The target is a hydantoinase B/oxoprolinase domain-containing protein from an unclassified Mesorhizobium, possibly just one domain of it: MPGVPDEVIRACHDAIESAAAPFGATRVRVSSAGLVRQLSRDTISAPVEVSIDYVRQGSVETRQAPIKCELNATGSVIGLT

The starting design is a 67-residue minibinder: STRIIEFAFRDGDVYARIETIKEYDEDGNVIRTVEDVTKIPDPEEAFQDEEERQLYLEALREYERNQ

Structure prediction before any mutation:
Amino acid sequence: MPGVPDEVIRACHDAIESAAAPFGATRVRVSSAGLVRQLSRDTISAPVEVSIDYVRQGSVETRQAPIKCELNATGSVIGLT
Amino acid sequence: STRIIEFAFRDGDVYARIETIKEYDEDGNVIRTVEDVTKIPDPEEAFQDEEERQLYLEALREYERNQ
């Protein structure tokens, strides 16, 4: 099947949101940016584009970056690069 | 493309608006998936229209049922 599985996008989103929450993130948008790649027998990499809104000093700052979301065989995120 | 809006409680007491978008090619294959989650501290700010208000109320009732 094409694309990135929905459960992978959701897992990646939740991991990124957890990493960003201490910094005041109020909105996290994760979109698939390419095909999932097998890094090893037990590890995959999902390329995603991430946009995060932070509320700082009464205004919203938006930061965008490409991220590679790495998952283990159980579907847990083990790396964000 | 399809667009689905859901409302859910995350982390026990944080209400979230979850927008899921899927984009398709001409053959019907998904080529892009977007997960867009906004934390909502004020429930009155969660709604963009009446349909979303009803989705919120349903999610709230479900959350209260599972407490």

The site on the target combines a strand running from T26 to S32, a helix face bearing D6, I9, R10, H13 and E17, and loop residues at the N-terminus and at A25. The binder lays its third strand along the target's strand, with binder T33, E35, V37 and K39 making backbone hydrogen bonds to target S32, V30, V28 and T26, respectively. The side chains of binder T33, E35 and V37 face the helix, while V34 and D36 lie against the target's strand. From the binder's second strand, K22 forms a salt bridge with target D6.

All structures and binding effects described here are computed predictions, not measurements. Each step makes one swap in the incumbent, the best design so far, and is judged against it.

The first step is E35I, and in silico the variant's affinity improves greatly over the starting design. The glutamate forms a salt bridge with target R10 and rests on H13. Isoleucine gives up the salt bridge but packs against target I9, R10 and H13 together, keeping the backbone bond to target V30. Elsewhere, binder K22 gains packing on target D6, and binder K39 on target T26. The likely lesson is that I9, the aliphatic stem of R10 and the ring of H13 form a patch better served by a nonpolar side chain than by a charge. This variant becomes the incumbent.

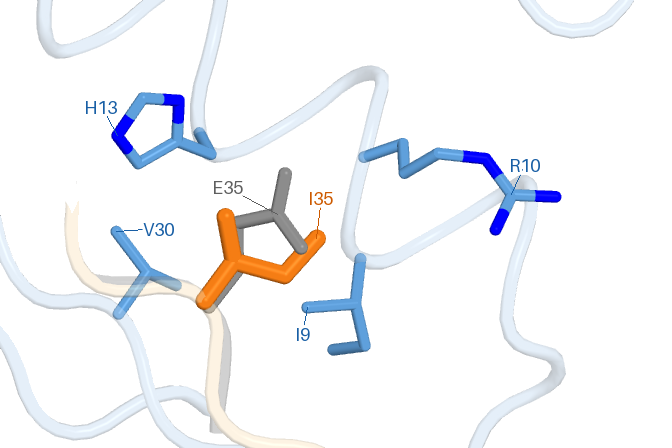
E35I with target I9, R10, H13 and V30, showing the old side chain in gray, the new one in orange and the target's residues in blue. Only one of the repeated predictions is pictured each time, with dashes for its possible hydrogen bonds; the description keeps to bonds found in a majority of the models.

With V34L, the modeled complex seems about as tightly bound as the incumbent. Valine lies against target R29 and S31, whereas leucine touches only S31. A close approach between two positive charges, binder R32 and target R29, also disappears. The loss and the relief may offset each other, or both may be minor. Valine stays.

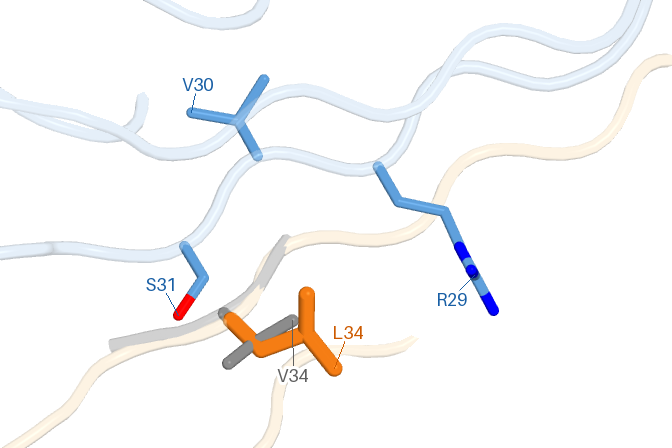
V34L beside target R29, V30 and S31.

Next comes D36N, which is predicted to impair binding severely. In the incumbent, the aspartate pairs with both target R27 and R29 and packs against the latter. Asparagine is nearly the same size but neutral, and the variant cannot be placed on the target with confidence, so it has no new contacts to read. Because the shape changes so little, the lost negative charge is the probable cause.

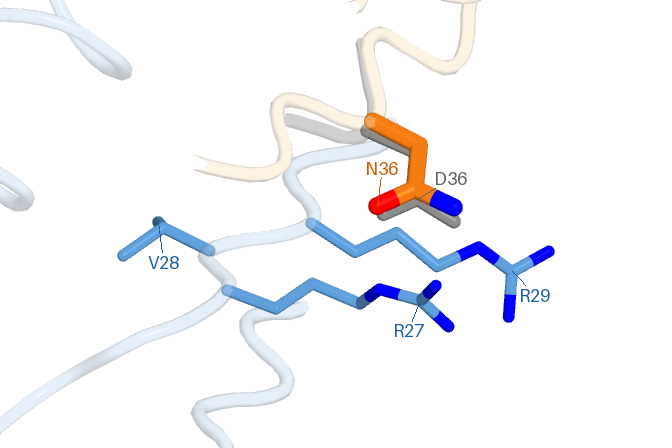
D36N beside target R27, V28 and R29.

Following T33Y, the complex is predicted to be about equally stable. Threonine hydrogen-bonds to target D6 and packs on I9. Tyrosine packs on both and makes its hydrogen bond to target R10 instead, while the backbone bonds with target S32 persist. There is evidently room for a ring here, but the rearranged contacts bring no clear gain, and threonine is kept.

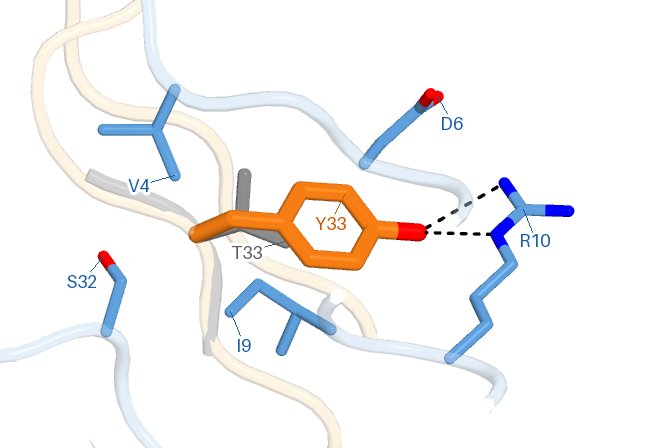
T33Y with target V4, D6, I9, R10 and S32.

The computed affinity of the V34E variant is on par with the incumbent's. Like leucine, glutamate keeps the contact with target S31 and loses the one with R29, and binder R32 again no longer sits close to that arginine. The new acid forms no salt bridge with target R29, a reminder that placing opposite charges near each other does not ensure that they pair.

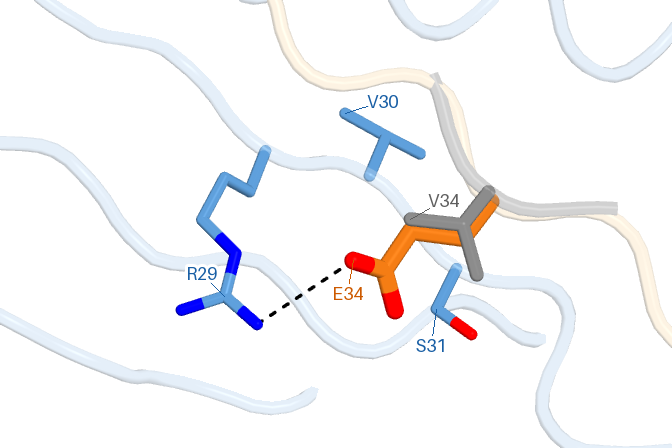
V34E beside target R29, V30 and S31.

With K22N, the complex seems just as tightly bound in the prediction. Lysine both packs against target D6 and forms a salt bridge with it; the shorter asparagine only grazes it, while binder T33 picks up some packing there. The salt bridge appears dispensable, as exposed ion pairs often are when water competes for both partners. The incumbent is unchanged.

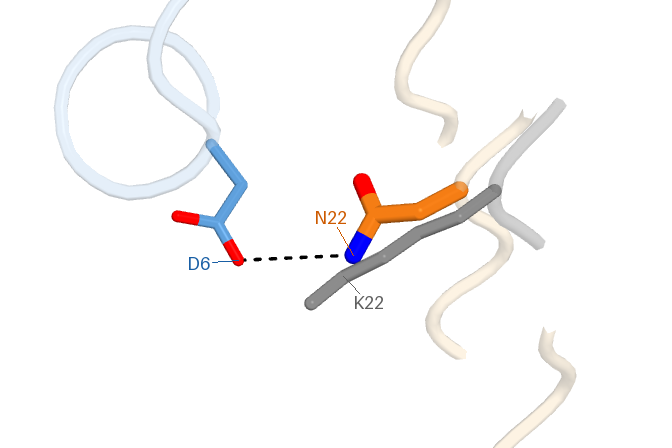
K22N near target D6.

The swap modeled next is D36Y, and it appears to weaken binding drastically. Tyrosine removes the charge that pairs with target R27 and R29 and puts a bulky ring in its place. Aromatic rings can stack against arginines, but no reliable bound arrangement emerges here. Bulk may contribute, although the asparagine result suggests that losing the charge is enough.

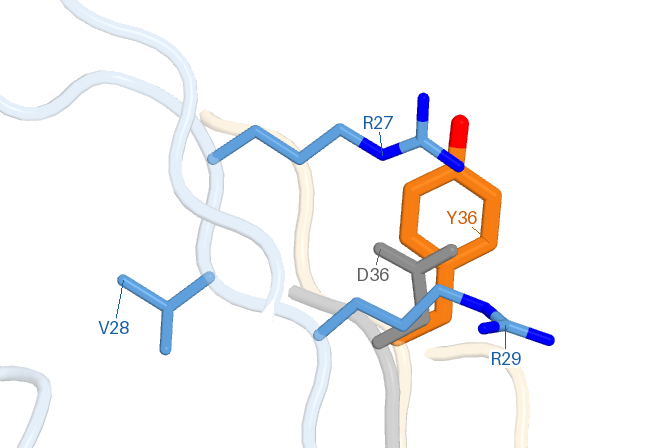
D36Y, with the variant laid onto the earlier design's pose, beside target R27, V28 and R29.

Following I35V, the modeled complex is about as stable as before. Valine is one carbon smaller, yet it still reaches target I9, R10 and H13 and holds the backbone bond to target V30. Both residues are nonpolar and beta-branched, a shape well suited to strands, and that shared character seems to matter more than the extra carbon. Isoleucine remains in the incumbent.

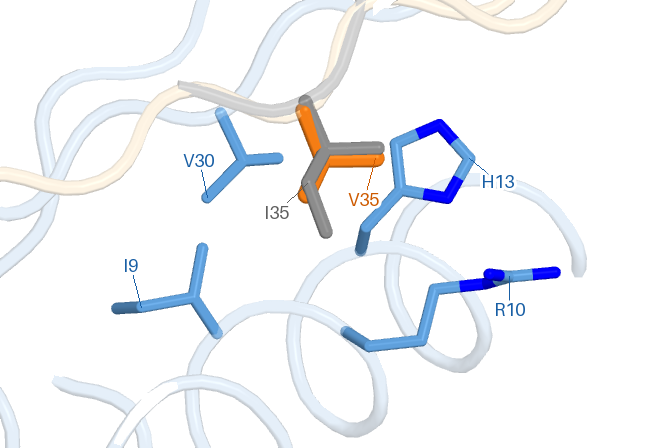
I35V with target I9, R10, H13 and V30.

In silico, V37E leaves affinity level with the incumbent's. Valine packs on target H13. Glutamate preserves that packing and the backbone bond to target V28, and adds a hydrogen bond to the histidine, but it also brings a negative charge close to target E17. The repulsion plausibly cancels the benefit of the new bond, and the swap is not carried forward.

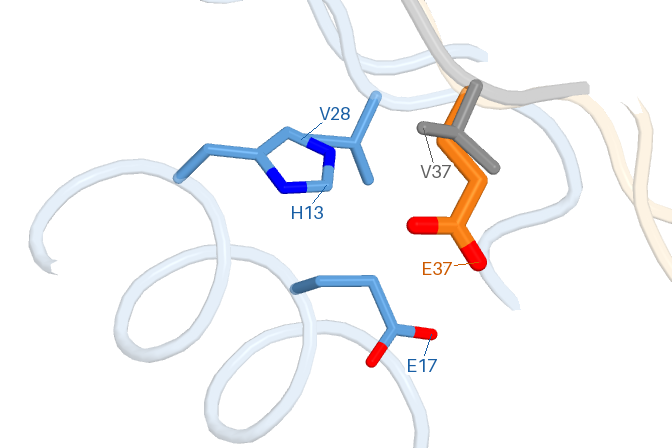
V37E with target H13, E17 and V28.

With D36Q, the predicted complex seems far more loosely bound. Glutamine offers more reach than aspartate and can still accept hydrogen bonds, but it cannot replace the salt bridges to target R27 and R29. The prediction again fails to settle on a binding mode, which suggests that polarity alone does not satisfy these arginines.

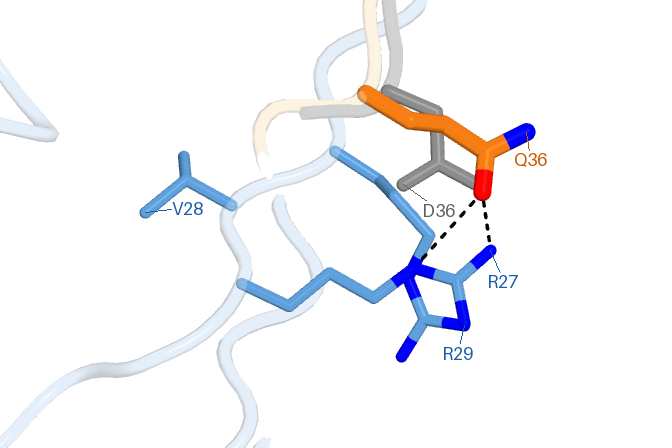
D36Q beside target R27, V28 and R29.

K22F, when modeled, appears to leave binding essentially unaffected. Phenylalanine retains the packing on target D6 without the salt bridge, and binder T33 again gains packing on that aspartate. Since a cation, a small amide and an aromatic ring all fare alike, position 22 seems to contribute little that is specific. Lysine stays.

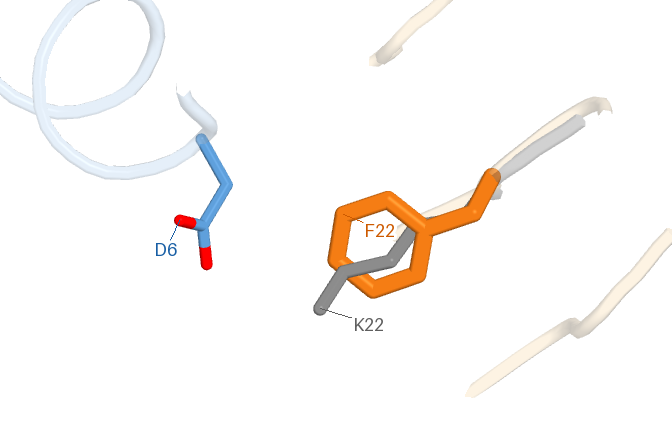
K22F near target D6.

Following V37D, the computed stability of the complex is about the same. Aspartate behaves as glutamate does: it adds a hydrogen bond to target H13, keeps valine's packing there and the backbone bond to target V28, and sits near the like charge of target E17. Shortening the acid does not avoid the apparent trade-off, so valine is retained.

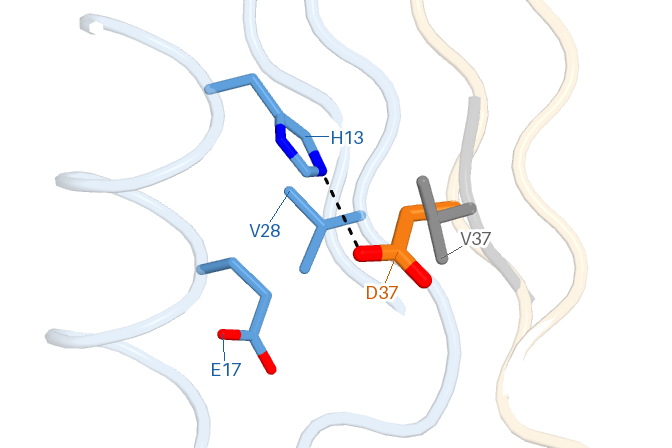
V37D with target H13, E17 and V28.

The V30T swap, in a binder loop, gives a predicted affinity comparable to the incumbent's. The binder's valine only brushes target P2, G3 and D6, and threonine brushes G3 alone. Exchanging a methyl group for a hydroxyl probably matters little where the contact is so faint.

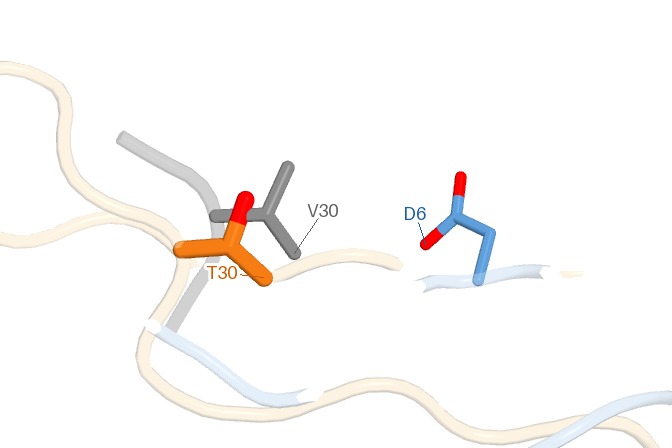
The binder's V30T swap near target D6.

With F7Y, the complex seems more tightly bound in the model. This position lies in the binder's first strand, and neither phenylalanine nor tyrosine makes a lasting contact with the target, so the contacts do not explain the gain. The added hydroxyl might act through the binder's own fold, but that is conjecture. Y7 joins I35 in the new incumbent.

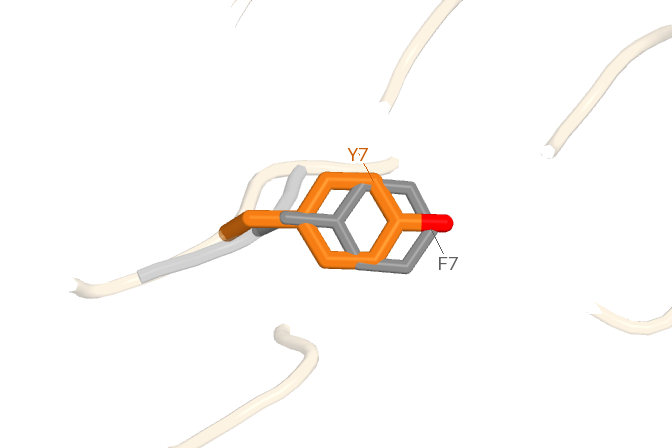
F7Y, with no target residue close enough to be drawn.

Modeled on this background, the binder swap V30N appears to make no real difference to binding. Valine now just grazes target G3, whereas with asparagine the loop forms a backbone hydrogen bond with target V4. An extra bond so close to the end of the target chain may be worth little, and the incumbent keeps its valine.

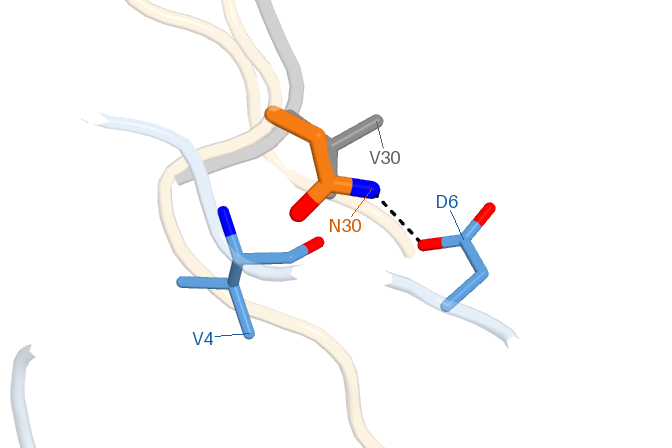
The binder's V30N swap near target V4 and D6.

Following I35Q, the complex is predicted to be much less stable. Isoleucine's packing on target I9, R10 and H13 gives way to a variant with no dependable placement on the target. A polar amide probably suits this patch poorly. The original glutamate is polar too and does hold a pose, perhaps because its salt bridge to target R10 partly compensates, an option glutamine lacks.

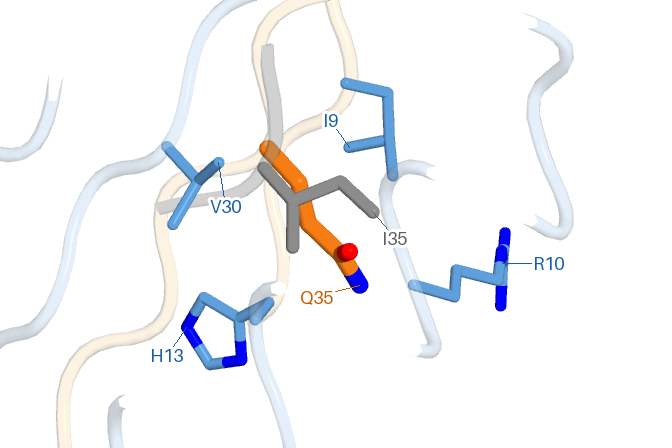
I35Q with target I9, R10, H13 and V30.

In silico, the D36S variant's affinity falls far below the incumbent's. Serine is small and polar, so crowding is an unlikely problem, yet without the aspartate's salt bridges to target R27 and R29 the binder again finds no convincing pose. Neutral replacements of very different sizes all fare alike, which points to charge as the requirement.

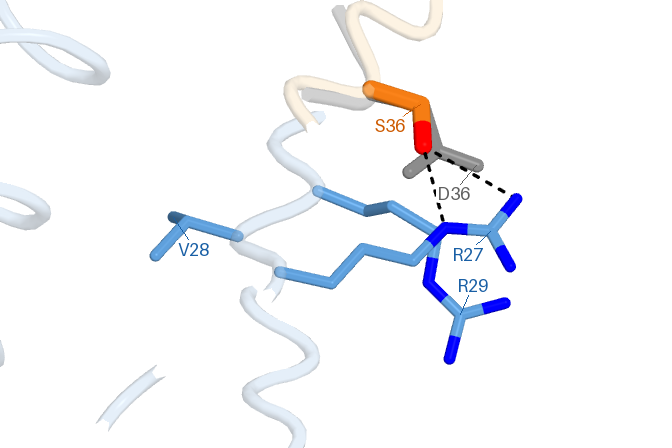
D36S beside target R27, V28 and R29.

With P41D, the predicted complex seems more tightly bound. Neither proline nor aspartate at this binder loop position is in steady contact with the target. Elsewhere, binder V30 gains a backbone hydrogen bond with target G3, and binder K39 loses a hydrogen bond to the backbone of target A25. Removing proline's constraint may let the binder settle a little differently, but these shifts do not clearly account for the improvement. The swap is carried forward.

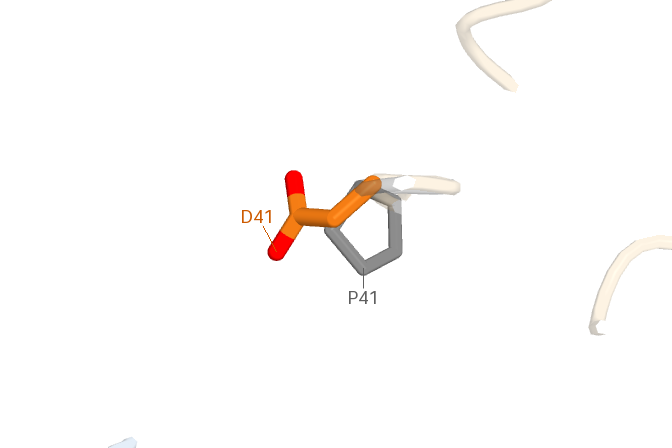
P41D, with no target residue close enough to be drawn.

The best design overall carries E35I, F7Y and P41D. It has a confidently modeled interface and is predicted to bind far better than the starting design: STRIIEYAFRDGDVYARIETIKEYDEDGNVIRTVIDVTKIDDPEEAFQDEEERQLYLEALREYERNQ

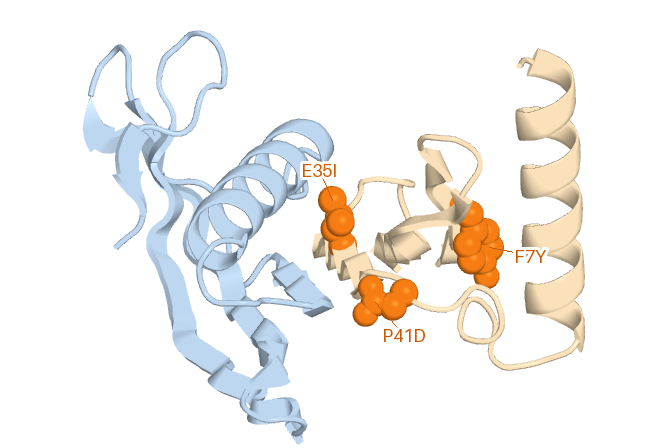
The whole final complex, with the target in pale blue, the binder in pale orange and the side chains that differ from the start as orange spheres.

For this target, the predictions favor a binder strand that pairs with target T26 to S32 through the backbone of binder positions 33, 35, 37 and 39, with two neighboring side chains carrying the interface. Position 35 wants a nonpolar, beta-branched residue, isoleucine or valine, against target I9, R10 and H13. Position 36 wants aspartate facing the target's arginines; in the final model it pairs with R27 and packs on R29. Its charge looks essential, though glutamate there is untested. The choices to avoid are glutamine or glutamate at 35 and neutral residues at 36.

Binder positions 22, 30, 33, 34 and 37 tolerate every replacement tried, but none brings a predicted gain, even when it adds a hydrogen bond. Acids at 37, in particular, reach target H13 only while approaching E17. Away from the contact surface, the predictions favor tyrosine at binder position 7 and aspartate at 41, for reasons the interface does not reveal.